Antibody recognition of the pyocin activator protein PrtN

The target is the pyocin activator protein PrtN from Moraxella.

Target sequence: MQISTQDYLFLQFGRLVISLDDVCAVYFPQLKRTQITRKAGEQGFPFPCFRLVDSQKAPYFVHVSELAKAFDKARTTVNSDHAKLHA

Starting antibody Fv, numbered sequentially along each chain: VH: EVQLVESGGGLIQPGGSLRLSCSASEFDISDSVMTWVRQAPGKGLEWVSIILPSGGTNYADSVKGRFSISRDDSRNTLYLQMNSLRAEDTAVYYCARLEPRGPTGPNSNALDIWGQGTMVTVSS VL: QSALTQPPSASGSPGQSVTISCTGTRSDVENLDYVSWYQQHPGKAPKLIISEVKKRPSGVPARFSGSKSGNRASLTVSGLQTEDEADYYCSSFAINQLSLVFGTGTKVTVL

Predicted starting complex, target first:
């Protein structure tokens, strides 16, 4: 049985709305906090990042569905490329 | 207080069906990972089933195809529908909640709240 | 589906320490990073006493401690008291399989 990406990520992080710092600690461990904030502000992640309040000091968040969509899209792209190379 | 209360247990013949209920107080099951765990008399704990807020479910191999977990968010109640019951399904059935996480920190994946259990006896 | 292996029993005198092992396979190494432990007195529901290898929930005495090395987790009850006589179960959650696994259980006897 295969769990959905969204359900897996929900279990991994425990929330539907996940702090970007938590996401990056697991999936982008090479990024420092200043790099994370800059990248989020530039919409440079493969998923939309948002703040819950209008403040430049407020932390960024990611909805688990958008995180899952980004992961699934990346996997779909790789699977297509792999199939083309081996067709 | 945060509380789970099971009901619906009883004596049933093999092949019969029974539905267990688990009422939650002071938290919403719609936002929670909920489980059923059973314990045969004199035996250890056995995981039975799980339901996620998304509605995703899974079951132990011993009950797949016979048991169905569900919830009614408006009644804040978890259910276990048990069909085609067998003698080996005889057990105390507990519902339990996976510990909710704080704003940050590692995933706990532990069952922090348990009900007191309801006894199901499957016997001729 | 494999169970986590525990010794069937352990015993100690009041004031001593008892350690209970919880052994999985090599495939359980990562799942045991989230191992939890439950105490169950006769006729009662299980109660969570350790999560995430070594975290104690509020209200659990400090004499309960946990550790892990590889595929083996351990629960230690130091300063053993008569009320610690109970059954103890370890558990892990296999996220990839969306399933819980319980240990085989250990009856602790206070002599």
């Amino acid at each position: 049985m295969q769990i959905s990406t969204q359900d897996y990520l929900f279990l991994q992080f425990g929330r539907l709305v996940i702090s970007l710092d938590d996401v990056c600690a697991v999936y982008f461990p090479q990024l420092k906090r200043t790099q994370i904030t800059r990248k989020a502000g530039e919409q440079g992640f493969p998923f939309p990042c948002f703040r819950l309040v209008d403040s430049q000091k407020a932390p960024y968040f990611v909805h688990v569905s958008e995180l899952a969509k980004a992961f699934d899209k990346a996997r779909t792209t790789v699977n297509s490329d792999h199939a083309k190379l081996h067709a | 207080e945060v509380q789970l209360v099971e009901s619906g247990g009883g004596l049933i013949q093999p092949g019969g069906s029974l539905r267990l209920s688990c009422s939650a107080s002071e938290f919403d099951i719609s936002d929670s990972v909920m489980t059923w765990v059973r314990q045969a008399p004199g035996k250890g704990l056995e995981w039975v089933s799980i339901i996620l807020p998304s509605g995703g479910t899974n079951y132990a191999d011993s009950v797949k195809g016979r048991f169905s977990i569900s919830r009614d968010d408006s009644r804040n109640t978890l259910y276990l529908q048990m069909n085609s019951l067998r003698a080996e399904d005889t057990a105390v059935y507990y519902c339990a909640r996976l510990e909710p996480r704080g704003p940050t920190g590692p995933n706990s994946n532990a069952l922090d709240i348990w009900g007191q259990g309801t006894m199901v006896t499957v016997s001729s | 589906q494999s169970a986590l292996t525990q010794p069937p029993s352990a015993s100690g005198s009041p004031g001593q320490s008892v350690t209970i092992s919880c052994t999985g396979t090599r495939s359980d190494v990562e799942n045991l990073d989230y191992v939890s432990w439950y105490q169950q007195h006769p006729g009662k529901a299980p109660k969570l006493i350790i999560s995430e290898v070594k975290k104690r929930p509020s209200g659990v005495p400090a004499r309960f401690s946990g550790s892990k090395s590889g595929n083996r987790a351990s629960l230690t009850v130091s300063g053993l008291q008569t009320e610690d006589e109970a059954d103890y179960y370890c558990s892990s959650f296999a996220i990839n399989q969306l399933s819980l696994v319980f240990g085989t259980g250990t009856k602790v006897t206070v002599l």

Every structure and every effect on binding described here comes from computation, not from experiment.

1. The first mutant changes heavy-chain P to R at position 53, and predicted binding is reduced. The proline, in CDR-H2, rests against target F10. With arginine the antibody has no reliably predicted placement, so its new contacts are unknown. A compact, rigid ring probably suits this aromatic neighbour better than a long, charged side chain does. The starting design is kept.

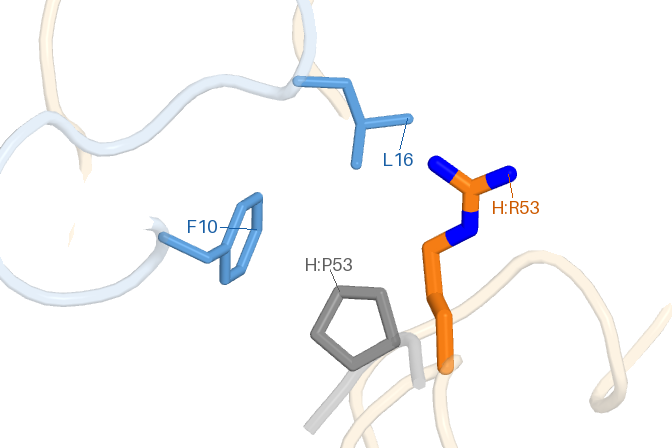
Heavy-chain P to R at position 53, with the old side chain in gray, the new one in orange and target F10 and L16 in blue. Throughout, dashed lines are the polar contacts of just the one model drawn; the text follows the consensus of the predictions, so the two can differ.

2. This mutant combines heavy-chain G to E at position 105 and N to G at position 107 with light-chain I to V at position 95. Predicted binding is essentially unchanged, and the replacements are not retained. In CDR-H3, N107 gives up its hydrogen bond to the backbone of target L11, but heavy-chain R101 forms one instead, which may compensate. Heavy-chain E105 finds no lasting partner, while the smaller light-chain valine still meets target Y8 and L11.

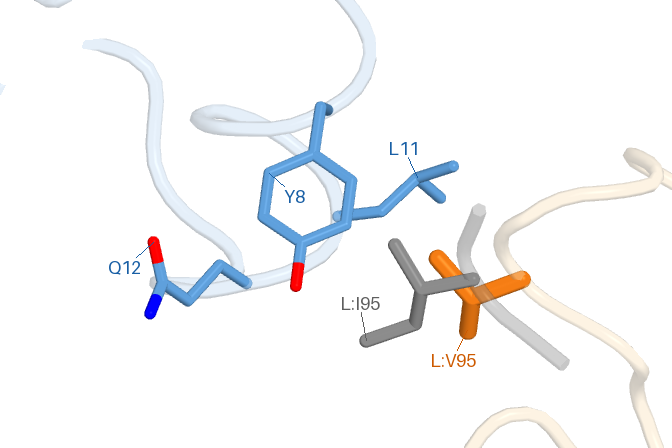
Light-chain I to V at position 95, beside target Y8, L11 and Q12.

3. The heavy chain receives P to L at position 53, G to S at position 102 and N to D at position 107. Computed binding goes down, so the starting design stands. The original residues respectively lie against target F10, graze R15 and hydrogen-bond to the L11 backbone. The mutant's position on the target is uncertain, and the loss cannot be assigned to any one replacement.

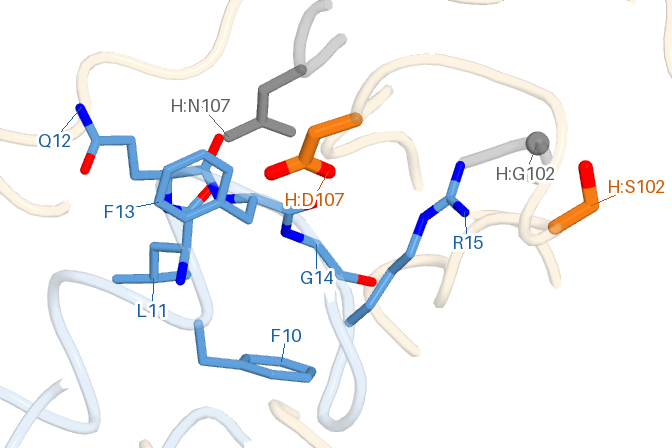
Heavy-chain N to D at position 107 and G to S at position 102, with target F10 through R15.

4. With heavy-chain G to A at position 102 and light-chain F to P at position 93, the mutant scores below the starting design and is dropped. The glycine only brushes target R15, whereas the CDR-L3 phenylalanine presses on target L11. Proline removes that aromatic surface and could reshape the loop, but no dependable model of the complex is available to confirm this, and the alanine may also contribute.

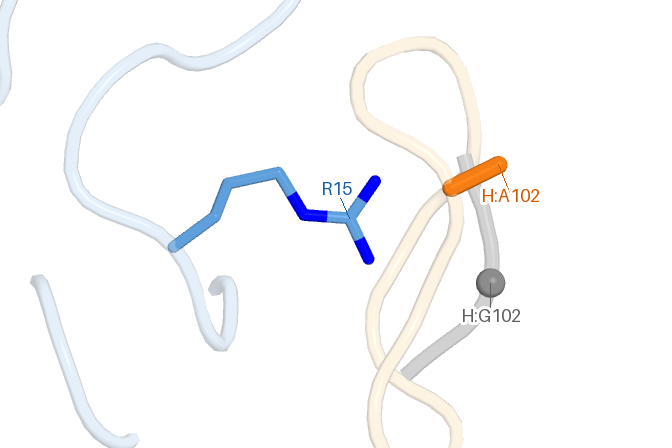
Heavy-chain G to A at position 102, near target R15.

5. Next come heavy-chain T to W at position 57, T to Y at position 104 and G to R at position 105. The mutant comes out behind in the prediction and is set aside. The old contacts are marginal: heavy-chain T57 with target M1, the others with target D22. Each new side chain is larger, so crowding at the rim is possible, although the binding geometry is too uncertain to show it.

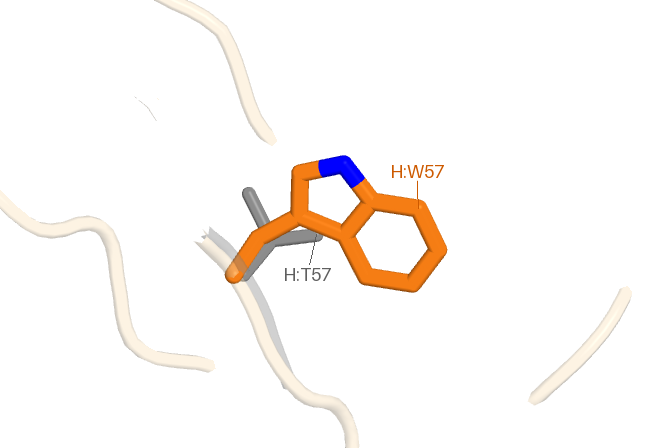
Heavy-chain T to W at position 57, overlaid on the earlier design's pose, with no target residue near enough to draw.

6. Heavy-chain L to F at position 52, S to L at position 54 and L to P at position 98 are made together. Predicted binding is reduced, and the starting design remains. There, heavy-chain L52 lies against target D7 and L11, S54 hydrogen-bonds to target D7, and heavy-chain L98 has no persistent contact. The mutant cannot be placed with confidence. Loss of the serine hydroxyl is a plausible cause, as are the bulkier ring and a proline at the base of CDR-H3.

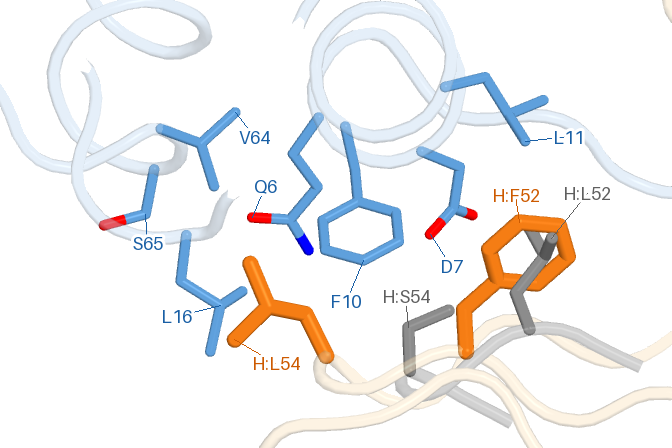
Heavy-chain L to F at position 52 and S to L at position 54, with target residues including D7, F10 and L11.

7. The only replacement is heavy-chain P to G at position 103. Predicted binding is improved, making this the best design so far. The proline skims target R15 and D22, and the glycine skims F13 and D22. Some packing is lost elsewhere: heavy-chain L52 with target L11, heavy-chain R101 with target G14, and light-chain L98 with target I3. The contacts do not explain the gain, though glycine may let CDR-H3 adopt a less strained shape.

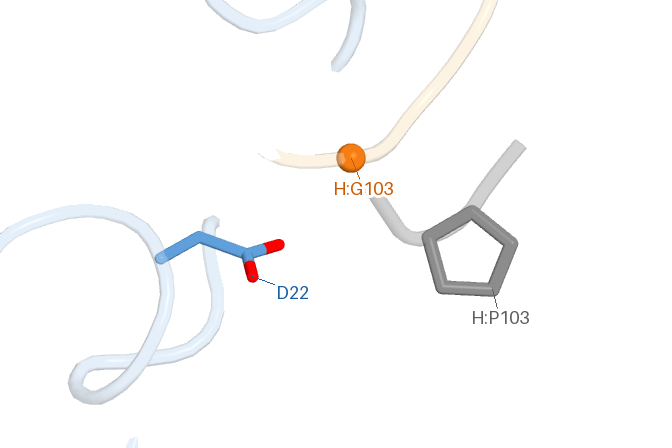
Heavy-chain P to G at position 103, near target D22, with the old binder overlaid on the new pose.

8. To that design are added heavy-chain P to D at position 53 and G to A at position 105, and light-chain I to M at position 95. Computed binding goes down sharply, and none is kept. Beforehand, the proline contacts target F10, the isoleucine contacts Y8 and L11, and the glycine has no stable partner. No trustworthy arrangement emerges afterwards. A carboxylate beside target F10 is a likely liability, though it is not tested alone.

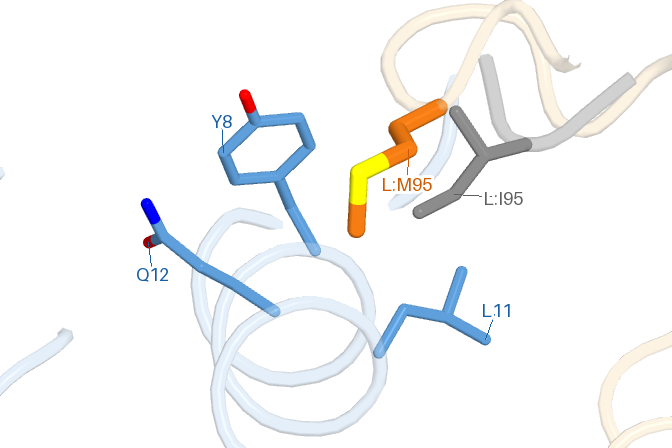
Light-chain I to M at position 95, with target Y8, L11 and Q12.

9. A mutant with heavy-chain S to R at position 54 and T to Y at position 104, plus light-chain Q to M at position 97, scores far below the best design so far and is discarded. The serine hydrogen-bonds to target D7, while the threonine and glutamine merely graze D22 and M1. The new contacts are unresolved. Arginine can pair with aspartate in principle, but it may be too long for this site.

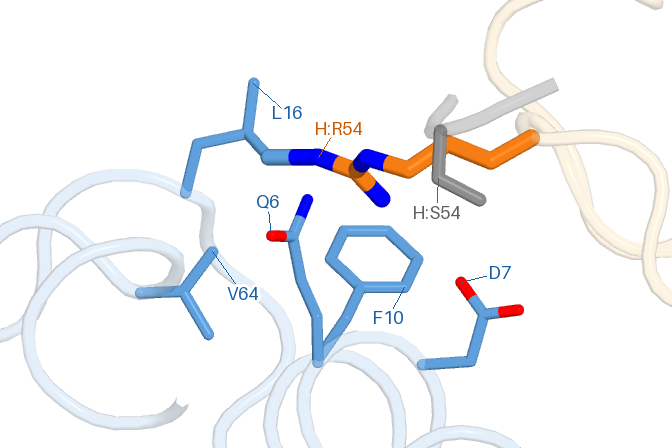
Heavy-chain S to R at position 54, with target residues including Q6, D7 and F10.

10. Heavy-chain N to V at position 109 leaves predicted binding about the same and is not carried forward. Neither side chain engages the target steadily. Heavy-chain L52 regains its contact with target L11, and heavy-chain N107 settles against target Q12, so added contacts need not bring a computed benefit.

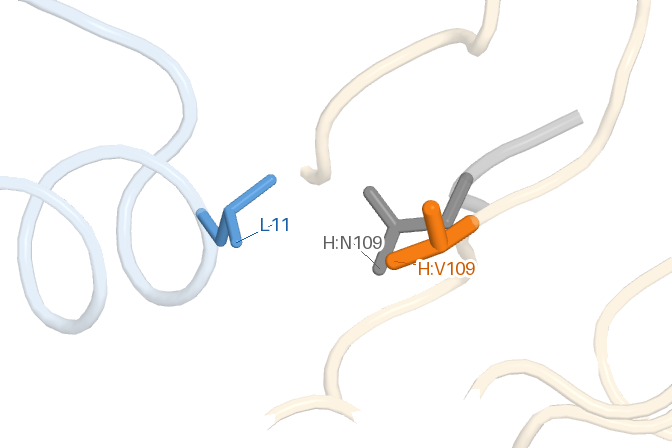
Heavy-chain N to V at position 109, with target L11.

11. This mutant pairs heavy-chain L to M at position 52 with P to V at position 100. It comes out far ahead in the prediction and becomes the best design so far. Where leucine reaches only target D7, methionine also reaches L11. In CDR-H3, the proline's contact with target G14 gives way to a valine contact with L11. Fuller burial of that target leucine between the two loops probably explains the gain, but the replacements share the credit.

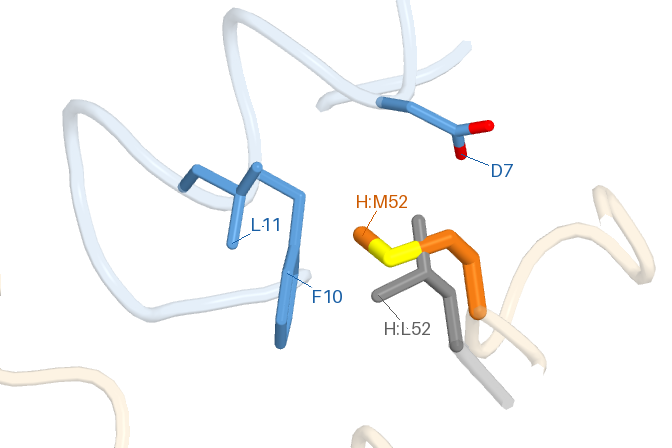
Heavy-chain L to M at position 52, beside target D7, F10 and L11.

12. The heavy chain now takes P to T at position 53 and G to I at position 103. Predicted binding is greatly reduced, and both are rejected. Threonine fails to keep the proline's contact with target F10. Isoleucine trades the glycine's faint contacts with target Q12 and F13 for a faint one with R15, and light-chain L98 leaves target M1. Lost packing and a less flexible CDR-H3 could both matter.

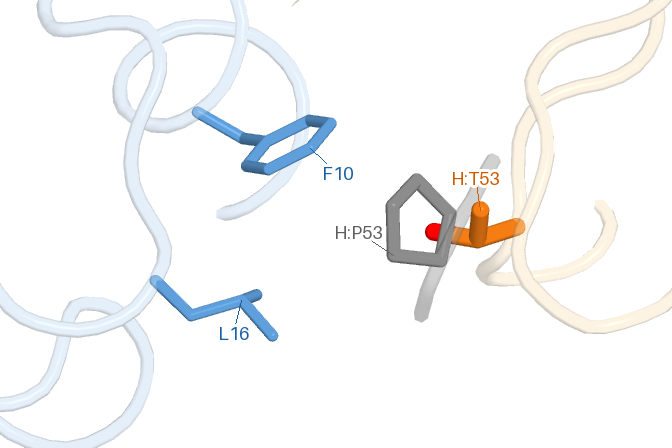
Heavy-chain P to T at position 53, with target F10 and L16.

13. Heavy-chain G to S at position 56 and G to E at position 105 accompany light-chain I to V at position 95. Computed binding goes up, and all three are carried forward. Serine turns a glancing contact with target D7 into a hydrogen bond, while glutamate, like the glycine before it, only brushes target Q12. Valine keeps target Y8 but releases L11, and heavy-chain P106 now lies against both. The new hydrogen bond is an attractive explanation, since the other replacements also occur in the neutral mutant 2, but the differing backgrounds prevent a clean comparison.

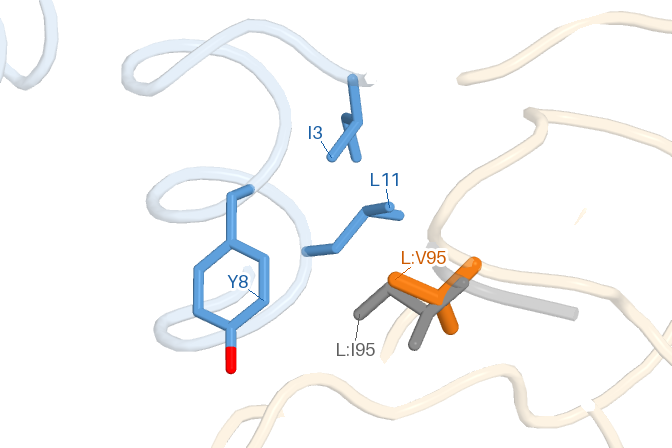
Light-chain I to V at position 95, with target I3, Y8 and L11.

14. The replacements are heavy-chain M to K at position 52 and N to L at position 107, and light-chain L to I at position 98. The mutant falls far behind in the prediction and is dropped. Previously, the methionine contacts target D7 and L11, the asparagine grazes L11, and the leucine contacts M1 and I3. The new complex cannot be modelled reliably. Lysine might complement target D7, but would probably also bring charge against the nonpolar L11.

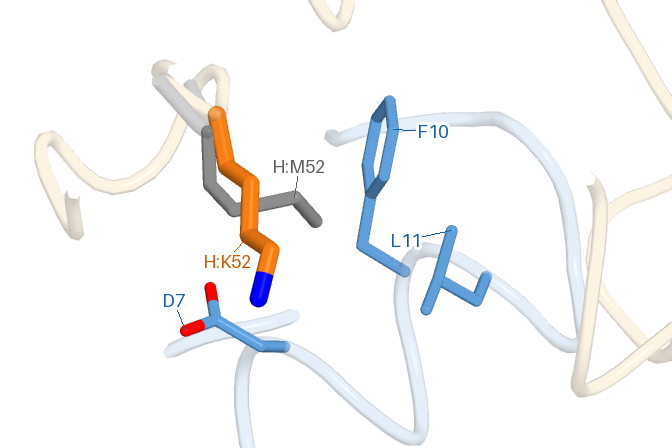
Heavy-chain M to K at position 52, overlaid on the earlier design's pose, with target D7, F10 and L11.

15. With heavy-chain S to Q at position 56 and light-chain L to F at position 98, computed binding goes down steeply, and neither is retained. Glutamine touches target D7 without the serine's hydrogen bond. Phenylalanine still meets target M1 and I3, but the backbone hydrogen bond between light-chain N96 and target I3 disappears. Heavy-chain D31 and V100 also lose target L16 and G14, respectively. The larger side chains may push the partners out of register.

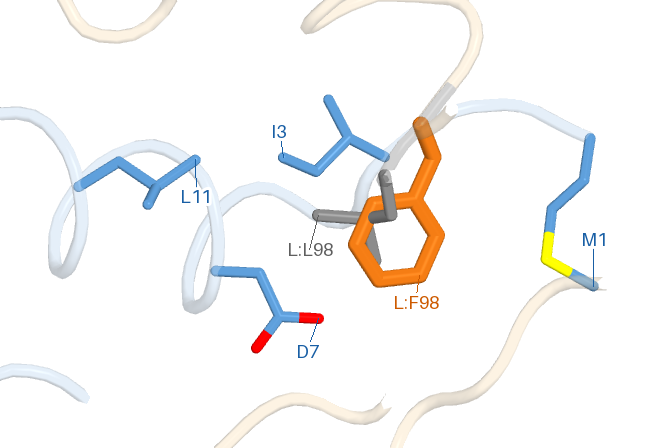
Light-chain L to F at position 98, with target M1, I3, D7 and L11.

16. This mutant carries heavy-chain V to F at position 100 and P to T at position 106, with light-chain N to I at position 96. It scores far below the best design so far, which stands. Phenylalanine adds target F10 to the valine's contacts, and isoleucine adds target Y8 while preserving the backbone bond to I3. However, threonine loses the proline's packing against target Y8, L11 and Q12, and heavy-chain T104 loses its backbone hydrogen bond to Q12. These losses appear to outweigh the added packing.

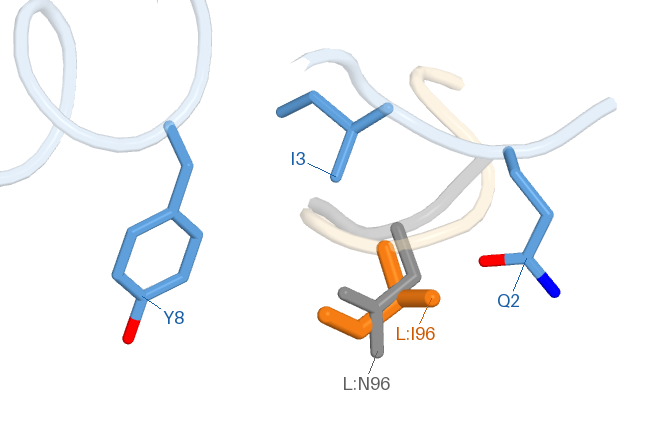
Light-chain N to I at position 96, with target Q2, I3 and Y8.

17. After heavy-chain E to Y at position 99, predicted binding is effectively unchanged, and the glutamate stays. Neither residue makes lasting contact with the target, which may be why this CDR-H3 position tolerates such different chemistry.

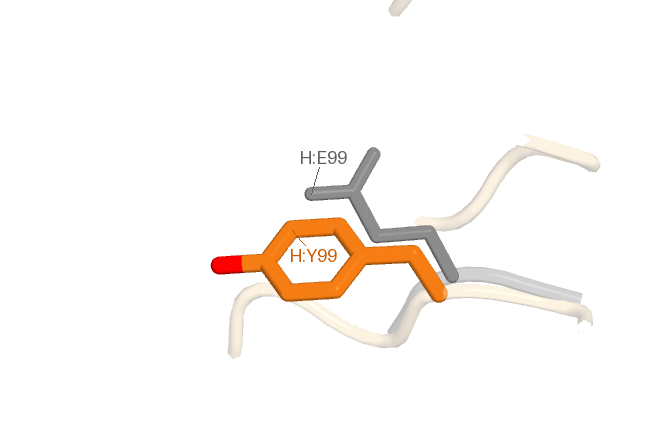
Heavy-chain E to Y at position 99, with no target residue close enough to show.

The best design overall is mutant 13, which has a confidently modelled interface and far better predicted binding than the start. Its heavy chain carries L to M at position 52, G to S at position 56, P to V at position 100, P to G at position 103 and G to E at position 105. Its light chain carries I to V at position 95.

Final sequence: VH: EVQLVESGGGLIQPGGSLRLSCSASEFDISDSVMTWVRQAPGKGLEWVSIIMPSGSTNYADSVKGRFSISRDDSRNTLYLQMNSLRAEDTAVYYCARLEVRGGTEPNSNALDIWGQGTMVTVSS VL: QSALTQPPSASGSPGQSVTISCTGTRSDVENLDYVSWYQQHPGKAPKLIISEVKKRPSGVPARFSGSKSGNRASLTVSGLQTEDEADYYCSSFAVNQLSLVFGTGTKVTVL

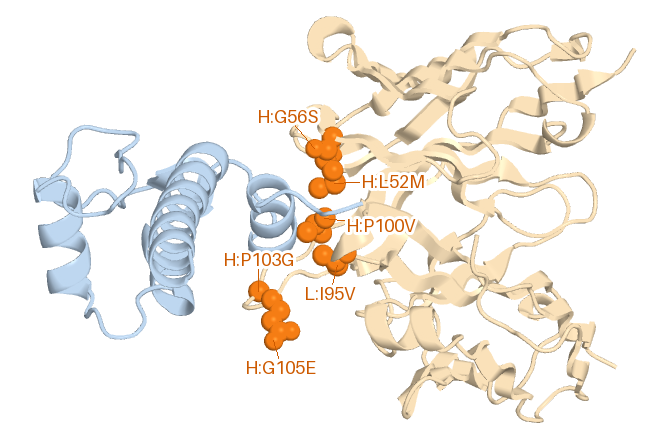
The whole final complex, with the target in pale blue, the binder in pale orange and side chains that differ from the start as orange spheres.

The predictions favor close nonpolar packing around the target helix bearing Y8, F10 and L11. Heavy-chain M52, V100 and P106 and light-chain F93 surround target L11. Heavy-chain V33 and P53 offer compact surfaces to target F10, while light-chain V95 joins heavy-chain P106 at target Y8. At the target's N-terminus, light-chain L98 covers M1 and I3.

The favored polar contacts use short side chains or the backbone. Heavy-chain S54 and S56 hydrogen-bond to target D7, the backbones of heavy-chain G103 and T104 to target Q12, and that of light-chain N96 to target I3. Glycine at heavy-chain position 103 is the only replacement with a predicted benefit shown in isolation.

The predictions argue against replacing heavy-chain P53, since every mutant that does so falls behind. On the weaker evidence of combined replacements, they also disfavor lysine or phenylalanine at heavy-chain position 52, larger residues in place of the serines facing target D7, and giving up heavy-chain P106 or light-chain F93 or L98.